The starting design is a 121-residue nanobody that sits against strands, loops and a short helical stretch of the protein CrdC from Archangium gephyra.

Target sequence: MATGSRSITGMLLCRAGHQRVAFSAHEVATIESPGTFGGLAGSACQAFGAATGAERILVAASGEAVGVDALEIDSEPHTVLPAPTVLERVAGGSLRGFVQLRGGLWPLMSLVEFGRFLAPGAREAA

Starting design: EVQLVESGGGTVQPGGSLRLSCEVSGTNFDRSLLGWDRQAPGKQRELVATIFPGGSTIYADSVKGRFAISRDKDKNTVYLEMNNLKPEDTAVYYCDVITFRGSDGGAVKSWGQGTQVTVSS

Backbone model:
């Protein structure tokens, strides 16, 4: 355990395919649909390898985007459990830890870092 | 210190409309997550609507299409326009704010004392 517990308030609880993932609402600038987002490179359909079901696109202020099938907001404080060090480099360093809720552990991911990790190469969106 | 002052509650007949207001002070309004919760007697508090700093909104399924959350950054005020009100919308409505400190999710949630909305014939 690190010195003291970390807490997060304001999360988007998401499902993509069979995966459950949480993001900090702090990083989310807009939430788009596939029709409004336009399918820019590095976006929704590549997020979890399941093109069917990307119903929402979370977009950071800096432009990174992750597509998910469903989402809901959680506005209560939750304790963030640290990830083991070996896992800190997975997904380009986007894993922030885990939160325990609804009977399970949800990986808490950085929207910005995960979106960068999922983008095809380093190209800017056109 | 964060302060939230709700107003606009009252009693209305089914099918009626109300507009709730909440003046927010003591925090960075433009970078905060703003919303409305409600609590009916004997029930758990539920999220009604949220507006993100970028303007995107999320609604509970039970109010989607009938309620609209908005904000006025110049007045530090968040609104909830409630249309086609139903008896099940009867509750105390709370304005809330989540203020983020820095980039790493240090956040504080605050809410007001609430305003009563009663929908009855």
């Amino acid at each position: 355990m690190a010195t003291g517990s970390r807490s997060i308030t304001g999360m988007l609880l998401c499902r993509a395919g069979h995966q459950r993932v949480a993001f900090s609402a702090h990083e989310v600038a807009t939430i788009e649909s596939p029709g409004t987002f336009g399918g820019l490179a590095g976006s929704a359909c590549q997020a979890f390898g399941a093109a069917t079901g990307a119903e929402r696109i979370l977009v950071a202020a800096s432009g990174e985007a992750v597509g998910v099938d469903a989402l809901e907001i959680d506005s209560e404080p939750h304790t963030v459990l640290p990830a083991p060090t070996v896992l800190e480099r997975v997904a380009g360093g986007s894993l922030r830890g885990f939160v325990q809720l609804r009977g399970g552990l949800w990986p808490l991911m950085s929207l910005v870092e995960f979106g960068r990790f999922l983008a095809p190469g380093a190209r800017e969106a056109a | 210190e964060v302060q939230l002052v709700e107003s606009g509650g009252g009693t209305v007949q089914p099918g009626g409309s109300l507009r709730l207001s909440c003046e927010v002070s003591g925090t960075n309004f433009d970078r905060s997550l703003l919303g409305w919760d409600r609590q009916a007697p004997g029930k758990q508090r539920e999220l009604v609507a949220t507006i993100f700093p970028g303007g995107s909104t999320i609604y509970a399924d039970s109010v989607k299409g009938r309620f609209a959350i908005s904000r006025d950054k110049d007045k530090n005020t968040v609104y909830l326009e409630m249309n086609n009100l139903k008896p099940e919308d009867t509750a105390v409505y709370y304005c809330d704010v989540i203020t983020f400190r820095g980039s790493d999710g240090g956040a504080v949630k605050s809410w007001g004392q609430g305003t009563q909305v009663t929908v009855s014939s």

Every structure and binding outcome here is computed, and none has been measured. Residues are numbered sequentially along each chain, without an antibody numbering scheme.

Binder CDR2 covers a hydrophobic patch: F52 rests on target L12, V28 and I31, I58 on target I31 and L71, and T50, with framework L47, on target I73. Binder S56 lies against target T30 and I31 and hydrogen-bonds to the I31 backbone. In CDR3, I98 meets target T9 and S75, F100 meets target A25 and H26, and K109 engages target S75 and E76. Each variant is made from the best design so far, called the parent.

V108T replaces a binder CDR3 valine that has no persistent contact with the target. The variant is predicted to keep about the affinity of the parent. Threonine makes no lasting contact either, which probably explains why its hydroxyl matters little, and the substitution is not kept.

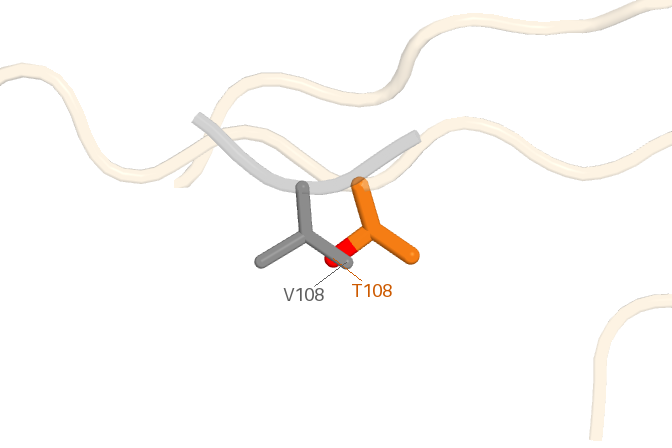
V108T is shown with the old side chain in gray and the new in orange; target residues, blue in the close-ups, are too distant to appear here. The close-ups each come from a single predicted structure, whose polar contacts are dashed; the description keeps to bonds found in a majority of the models.

L33I+G54N+K109R touches all three binder loops. L33 grazes target A25 and I73, G54 grazes target A29 and T30, and K109 hydrogen-bonds to target S75 and forms a salt bridge with E76. Against the parent, the variant's predicted hold is far looser. It cannot be placed reliably on the target, so contacts do not reveal which substitution is responsible, even though arginine preserves the charge at 109.

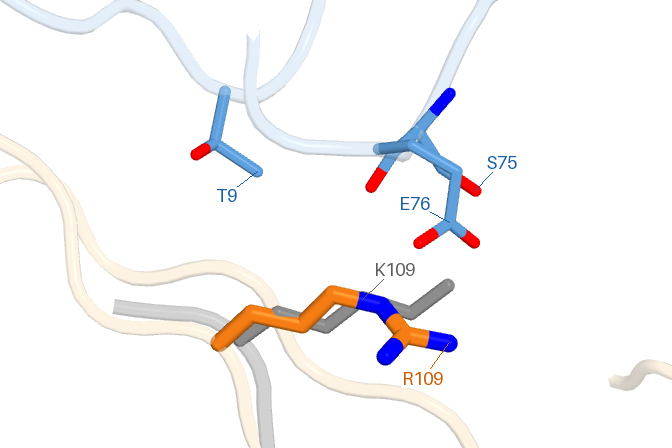
K109R is overlaid on the parent's pose beside target T9, S75 and E76.

G54P+G55I+G102N replaces three binder glycines: G54 at the edge of target A29 and T30, G55 with no regular partner, and G102 just reaching target H26. Computed affinity decreases sharply, and no dependable binding arrangement emerges. Glycine permits backbone angles that other residues disfavor, so distorted loops are a plausible cause.

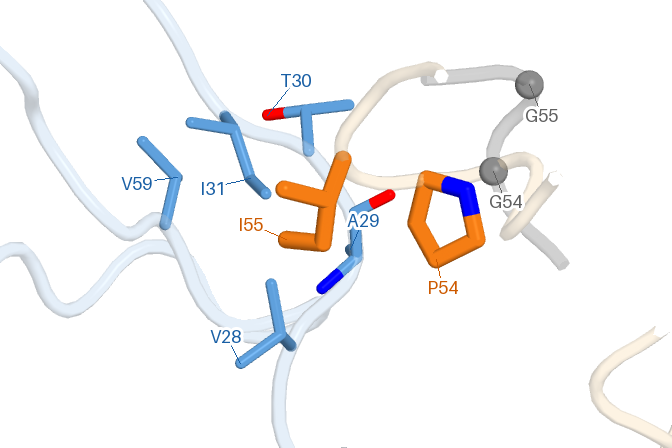
G55I and G54P are overlaid on the parent's pose near target V28, A29, T30, I31 and V59.

S56Y+K109Q alters the binder serine bonded to the target I31 backbone and the lysine paired with target E76. After these substitutions, the binder is expected to bind much more loosely. Its position is uncertain. Glutamine cannot form the salt bridge and tyrosine may be too bulky for the serine's place, but the two effects are not separated here.

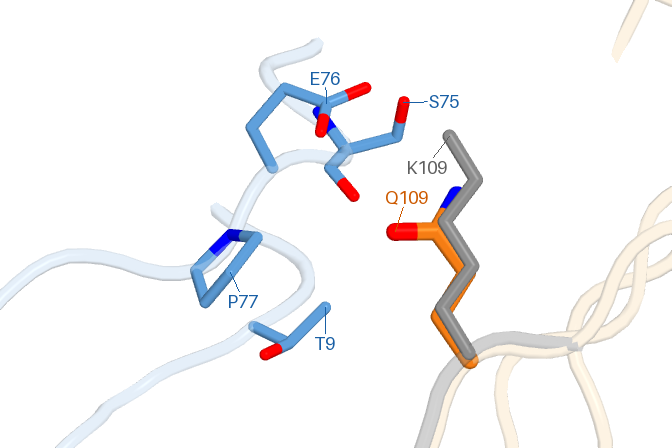
K109Q is superimposed on the parent's pose with target T9, S75, E76 and P77.

G55R+I58Y changes the binder's noncontacting G55 along with I58, which lies on target I31 and L71. The pair confers greatly diminished predicted binding, with no well-defined complex. Either a strained CDR2 turn or an aromatic ring crowding the hydrophobic patch could account for this. The starting design remains the parent.

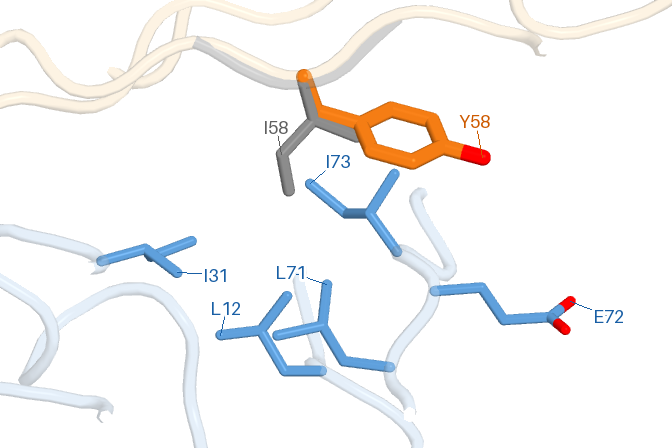
I58Y is superimposed on the parent's pose among target L12, I31, L71, E72 and I73.

G54R+S103D changes two binder residues in marginal contact, G54 with target A29 and T30, and S103 with target H26. All told, the variant is modelled to bind more strongly, and it becomes the parent. R54 now lies firmly against target A29 and T30, while D103 still only brushes H26 and binder F100 loses target A25. The long aliphatic stem of arginine may supply useful surface, although neither substitution is tested alone.

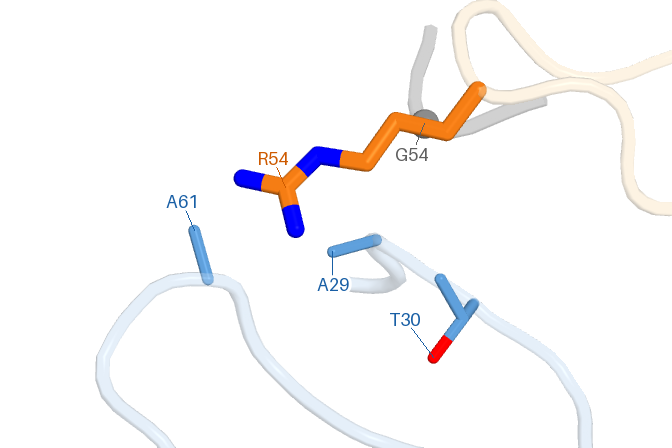
G54R is shown with target A29, T30 and A61.

I58L moves a methyl branch in a binder side chain that, in this parent, contacts target I31, L71 and I73. The variant is predicted to lose affinity. Leucine keeps I31 and L71 but gives up I73, and binder F52 loses target A25 and I73. New contacts of binder R54 with target A61 and binder F100 with target A25 apparently do not compensate, suggesting that the patch is sensitive to shape as well as hydrophobicity.

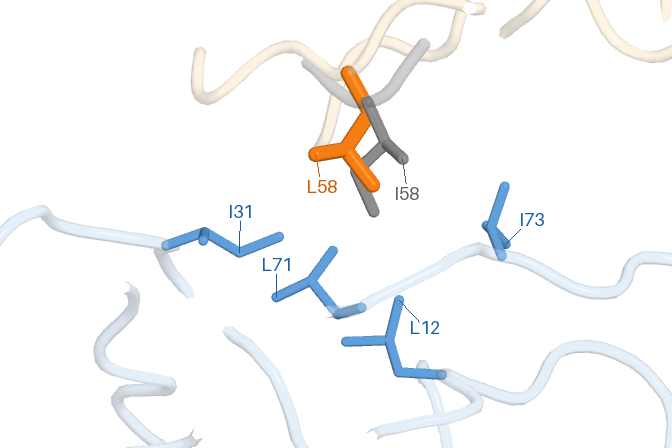
I58L is shown among target L12, I31, L71 and I73.

R54P+S56I replaces the binder arginine lying on target A29 and T30 and the serine bonded to target I31. The computed hold is far looser than the parent's, and the variant has no trustworthy placement. Proline restricts the backbone and isoleucine lacks a hydroxyl, so either might disturb the fit of CDR2 along the target strand.

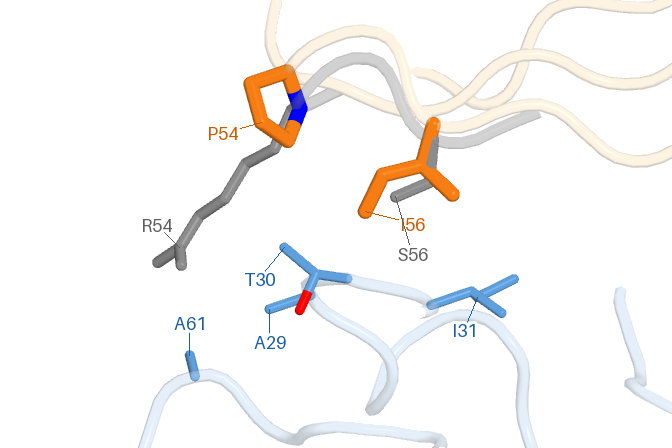
S56I and R54P are overlaid on the parent's pose beside target A29, T30, I31 and A61.

R101Y exchanges a binder CDR3 arginine that makes no sustained target contact. Predicted affinity increases relative to the parent, and Y101 is carried forward. Tyrosine has no sustained contact either, so the contacts do not explain the gain. An indirect effect on loop shape or charge is possible.

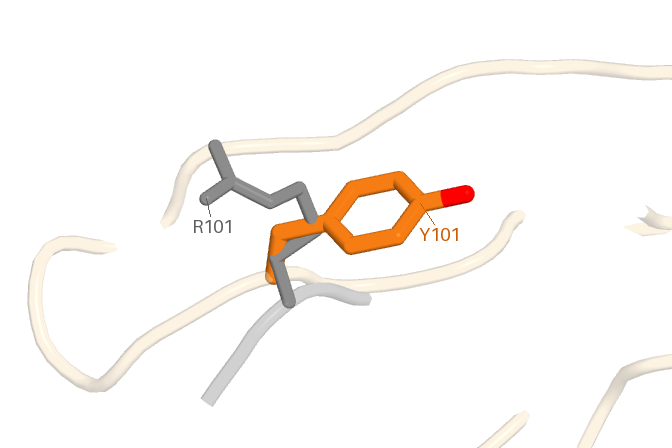
R101Y is shown with no target residue near enough to be drawn.

D30N+S32D+A107G combines changes at two binder CDR1 positions lacking stable target contacts with one at A107, which skims target T9. The binder is now expected to bind tighter, and all three substitutions enter the parent. N30 and D32 remain without steady partners, but CDR3 gains backbone-mediated hydrogen bonds from G107 and G105 to target T9 and from D103 to target H26. Binder F100 regains target A25 as F52 loses it. Removing the alanine methyl may let the loop settle closer, though this variant alone cannot assign the credit.

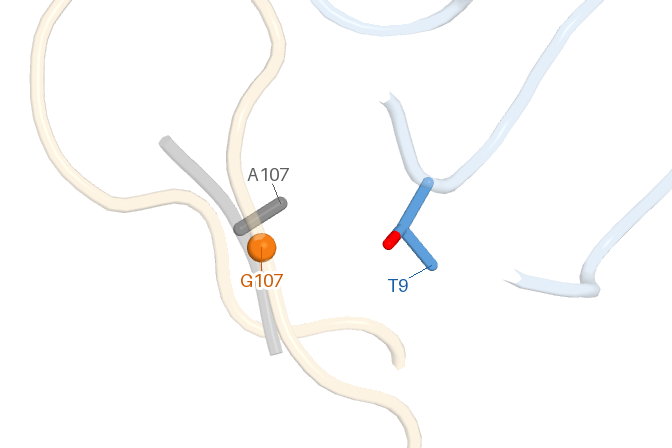
A107G is shown beside target T9.

G107A restores the methyl at the binder glycine whose backbone bonds to target T9, leaving N30 and D32 in place. Judged against the parent, it confers diminished predicted binding. Alanine again only skims T9, the hydrogen bonds of binder G105 and D103 disappear, and target A25 passes from binder F100 back to F52. This reversal isolates a contribution from G107, probably through the loop conformation it allows.

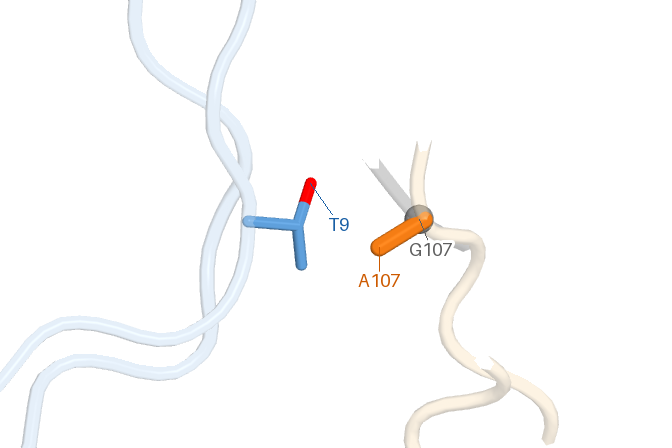
G107A is shown beside target T9.

S56Y, on its own, replaces the binder serine that contacts target T30 and I31 and bonds to the I31 backbone. Overall, the variant is modelled to bind more weakly. Tyrosine still touches I31 but loses T30 and the hydrogen bond, while binder I58 loses target I31 and binder G105 its bond to target T9. The ring seems to shift the binder, a cost not offset by the separation of like-charged binder K64 and target R56.

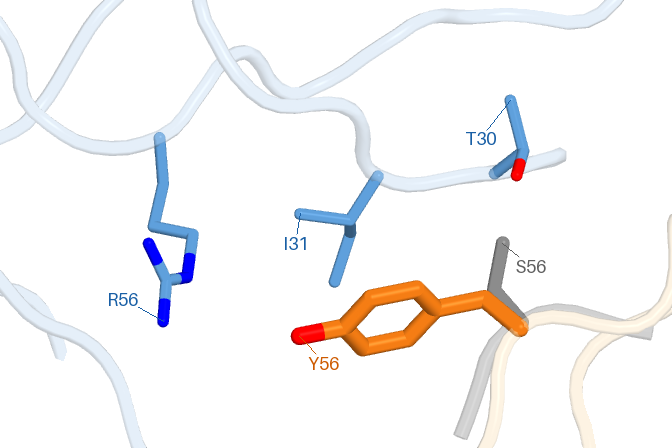
S56Y is shown with target T30, I31 and R56.

G107Q puts a long polar side chain on the binder glycine bonded to target T9. The variant is predicted to lose a great deal of affinity. Glutamine makes its own contacts, lying on target I8 and T9 and bonding to the T9 backbone. Yet, as with alanine, binder G105 and D103 lose their hydrogen bonds and F100 loses target A25. The seating of the whole loop appears to matter more than local additions.

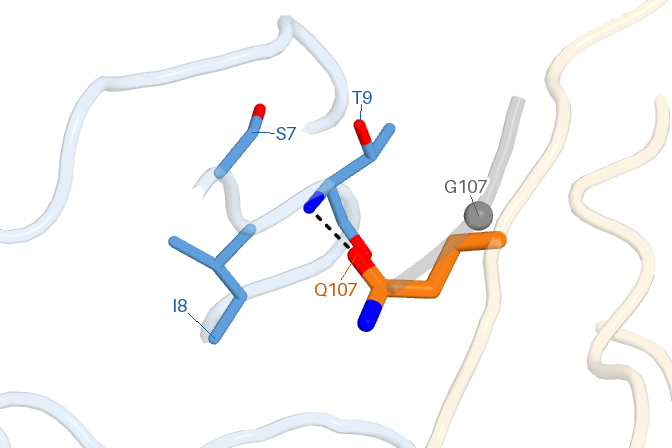
G107Q is shown with target S7, I8 and T9.

V108K introduces a charge at a binder valine that lightly touches target T9 in this parent. The predicted hold is neither appreciably firmer nor looser, and valine is retained. Lysine touches T9 just as lightly, consistent with a peripheral position.

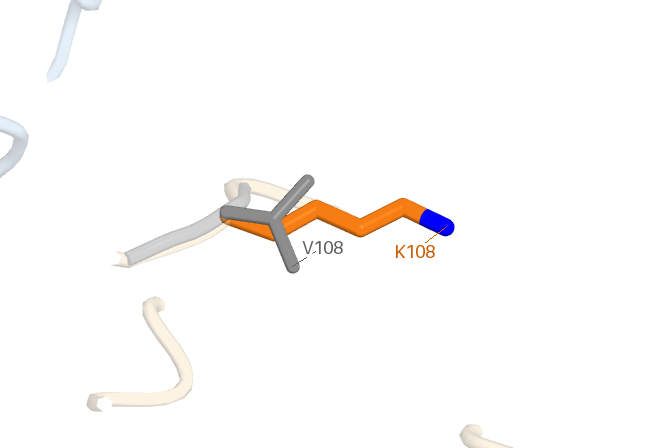
V108K is shown with no target residue within drawing distance.

G106T+G107Y enlarges binder G106, which brushes target S7, and G107, which bonds to target T9. Computed affinity falls steeply from that of the parent, and the complex cannot be modelled with confidence. The result fits a preference for glycine at 107, although T106 may contribute.

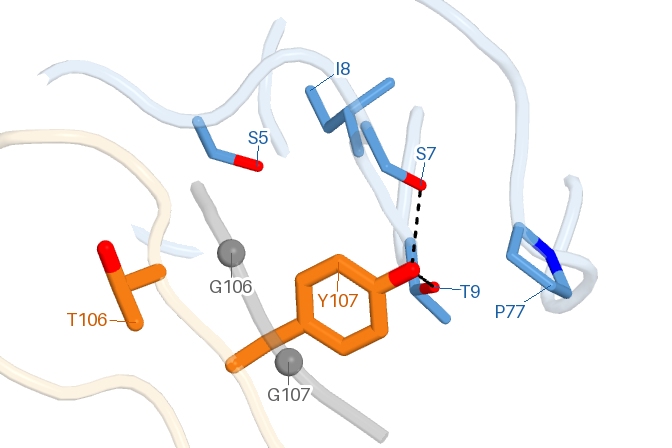
G107Y and G106T are overlaid on the parent's pose near target S5, S7, I8, T9 and P77.

S56R+V108L changes the binder serine on target T30 and I31 and the valine at the margin of target T9. The resulting binder is expected to bind much more loosely. Arginine nevertheless preserves the serine's contacts, including the backbone hydrogen bond, and adds a salt bridge to target E32, while leucine stays marginal. These contacts do not explain the loss. The earlier tolerance at 108 casts suspicion on binder R56, without isolating it.

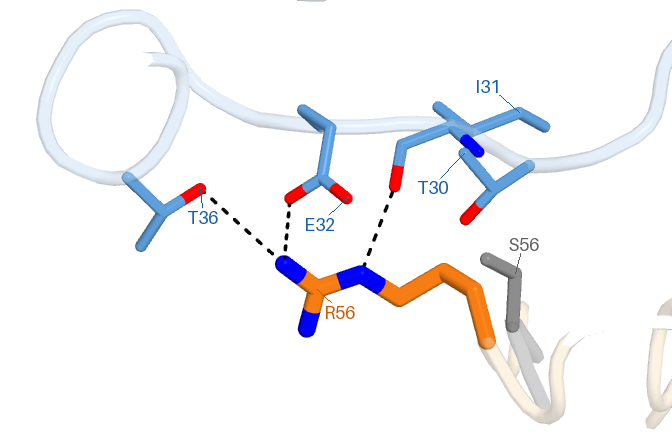
S56R is shown with target T30, I31, E32 and T36.

V108T+K109D alters the same peripheral valine and reverses the charge of the binder lysine that engages target S75 and E76. Taken together, the substitutions weaken predicted binding. Aspartate still contacts and hydrogen-bonds to S75, but the salt bridge is gone. Binder I98 gains target G10, and the bond to target H26 passes from binder D103 to G102. Since V108T is neutral in the starting design, the charge reversal near acidic E76 is the likelier cause.

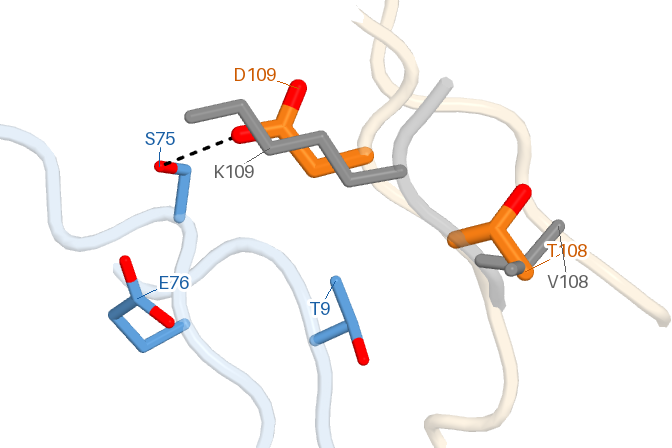
K109D and V108T are shown with target T9, S75 and E76.

The best design overall is D30N+S32D+G54R+R101Y+S103D+A107G. It is predicted to bind far better than the starting design, with moderate confidence in the modelled interface.

Final design: EVQLVESGGGTVQPGGSLRLSCEVSGTNFNRDLLGWDRQAPGKQRELVATIFPRGSTIYADSVKGRFAISRDKDKNTVYLEMNNLKPEDTAVYYCDVITFYGDDGGGVKSWGQGTQVTVSS

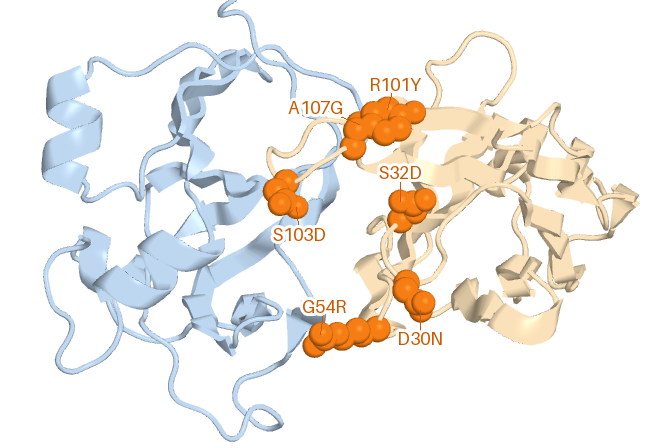
The whole final complex is shown with the target in pale blue, the binder in pale orange and the side chains that differ from the start as orange spheres.

Against CrdC, the predictions favor a closely fitted, largely hydrophobic surface of binder L47, T50, F52 and I58 over target L12, V28, I31, L71 and I73, with isoleucine preferred to leucine at 58. Along target A29 to I31, they favor a small hydrogen-bonding serine at binder 56 and arginine at 54, the latter supported only together with D103. In CDR3, I98 and F100 provide nonpolar contact, glycine at 107 appears to let the loop bond to target T9 and H26, and lysine at 109 complements target E76. Tyrosine is preferred to arginine at binder 101 for reasons the contacts leave open, while 108 tolerates threonine or lysine. The predictions argue against bulk at binder 56, side chains at 107 and negative charge at 109, and, on the weaker evidence of combined substitutions, against proline at 54 or replacing the glycine at 55.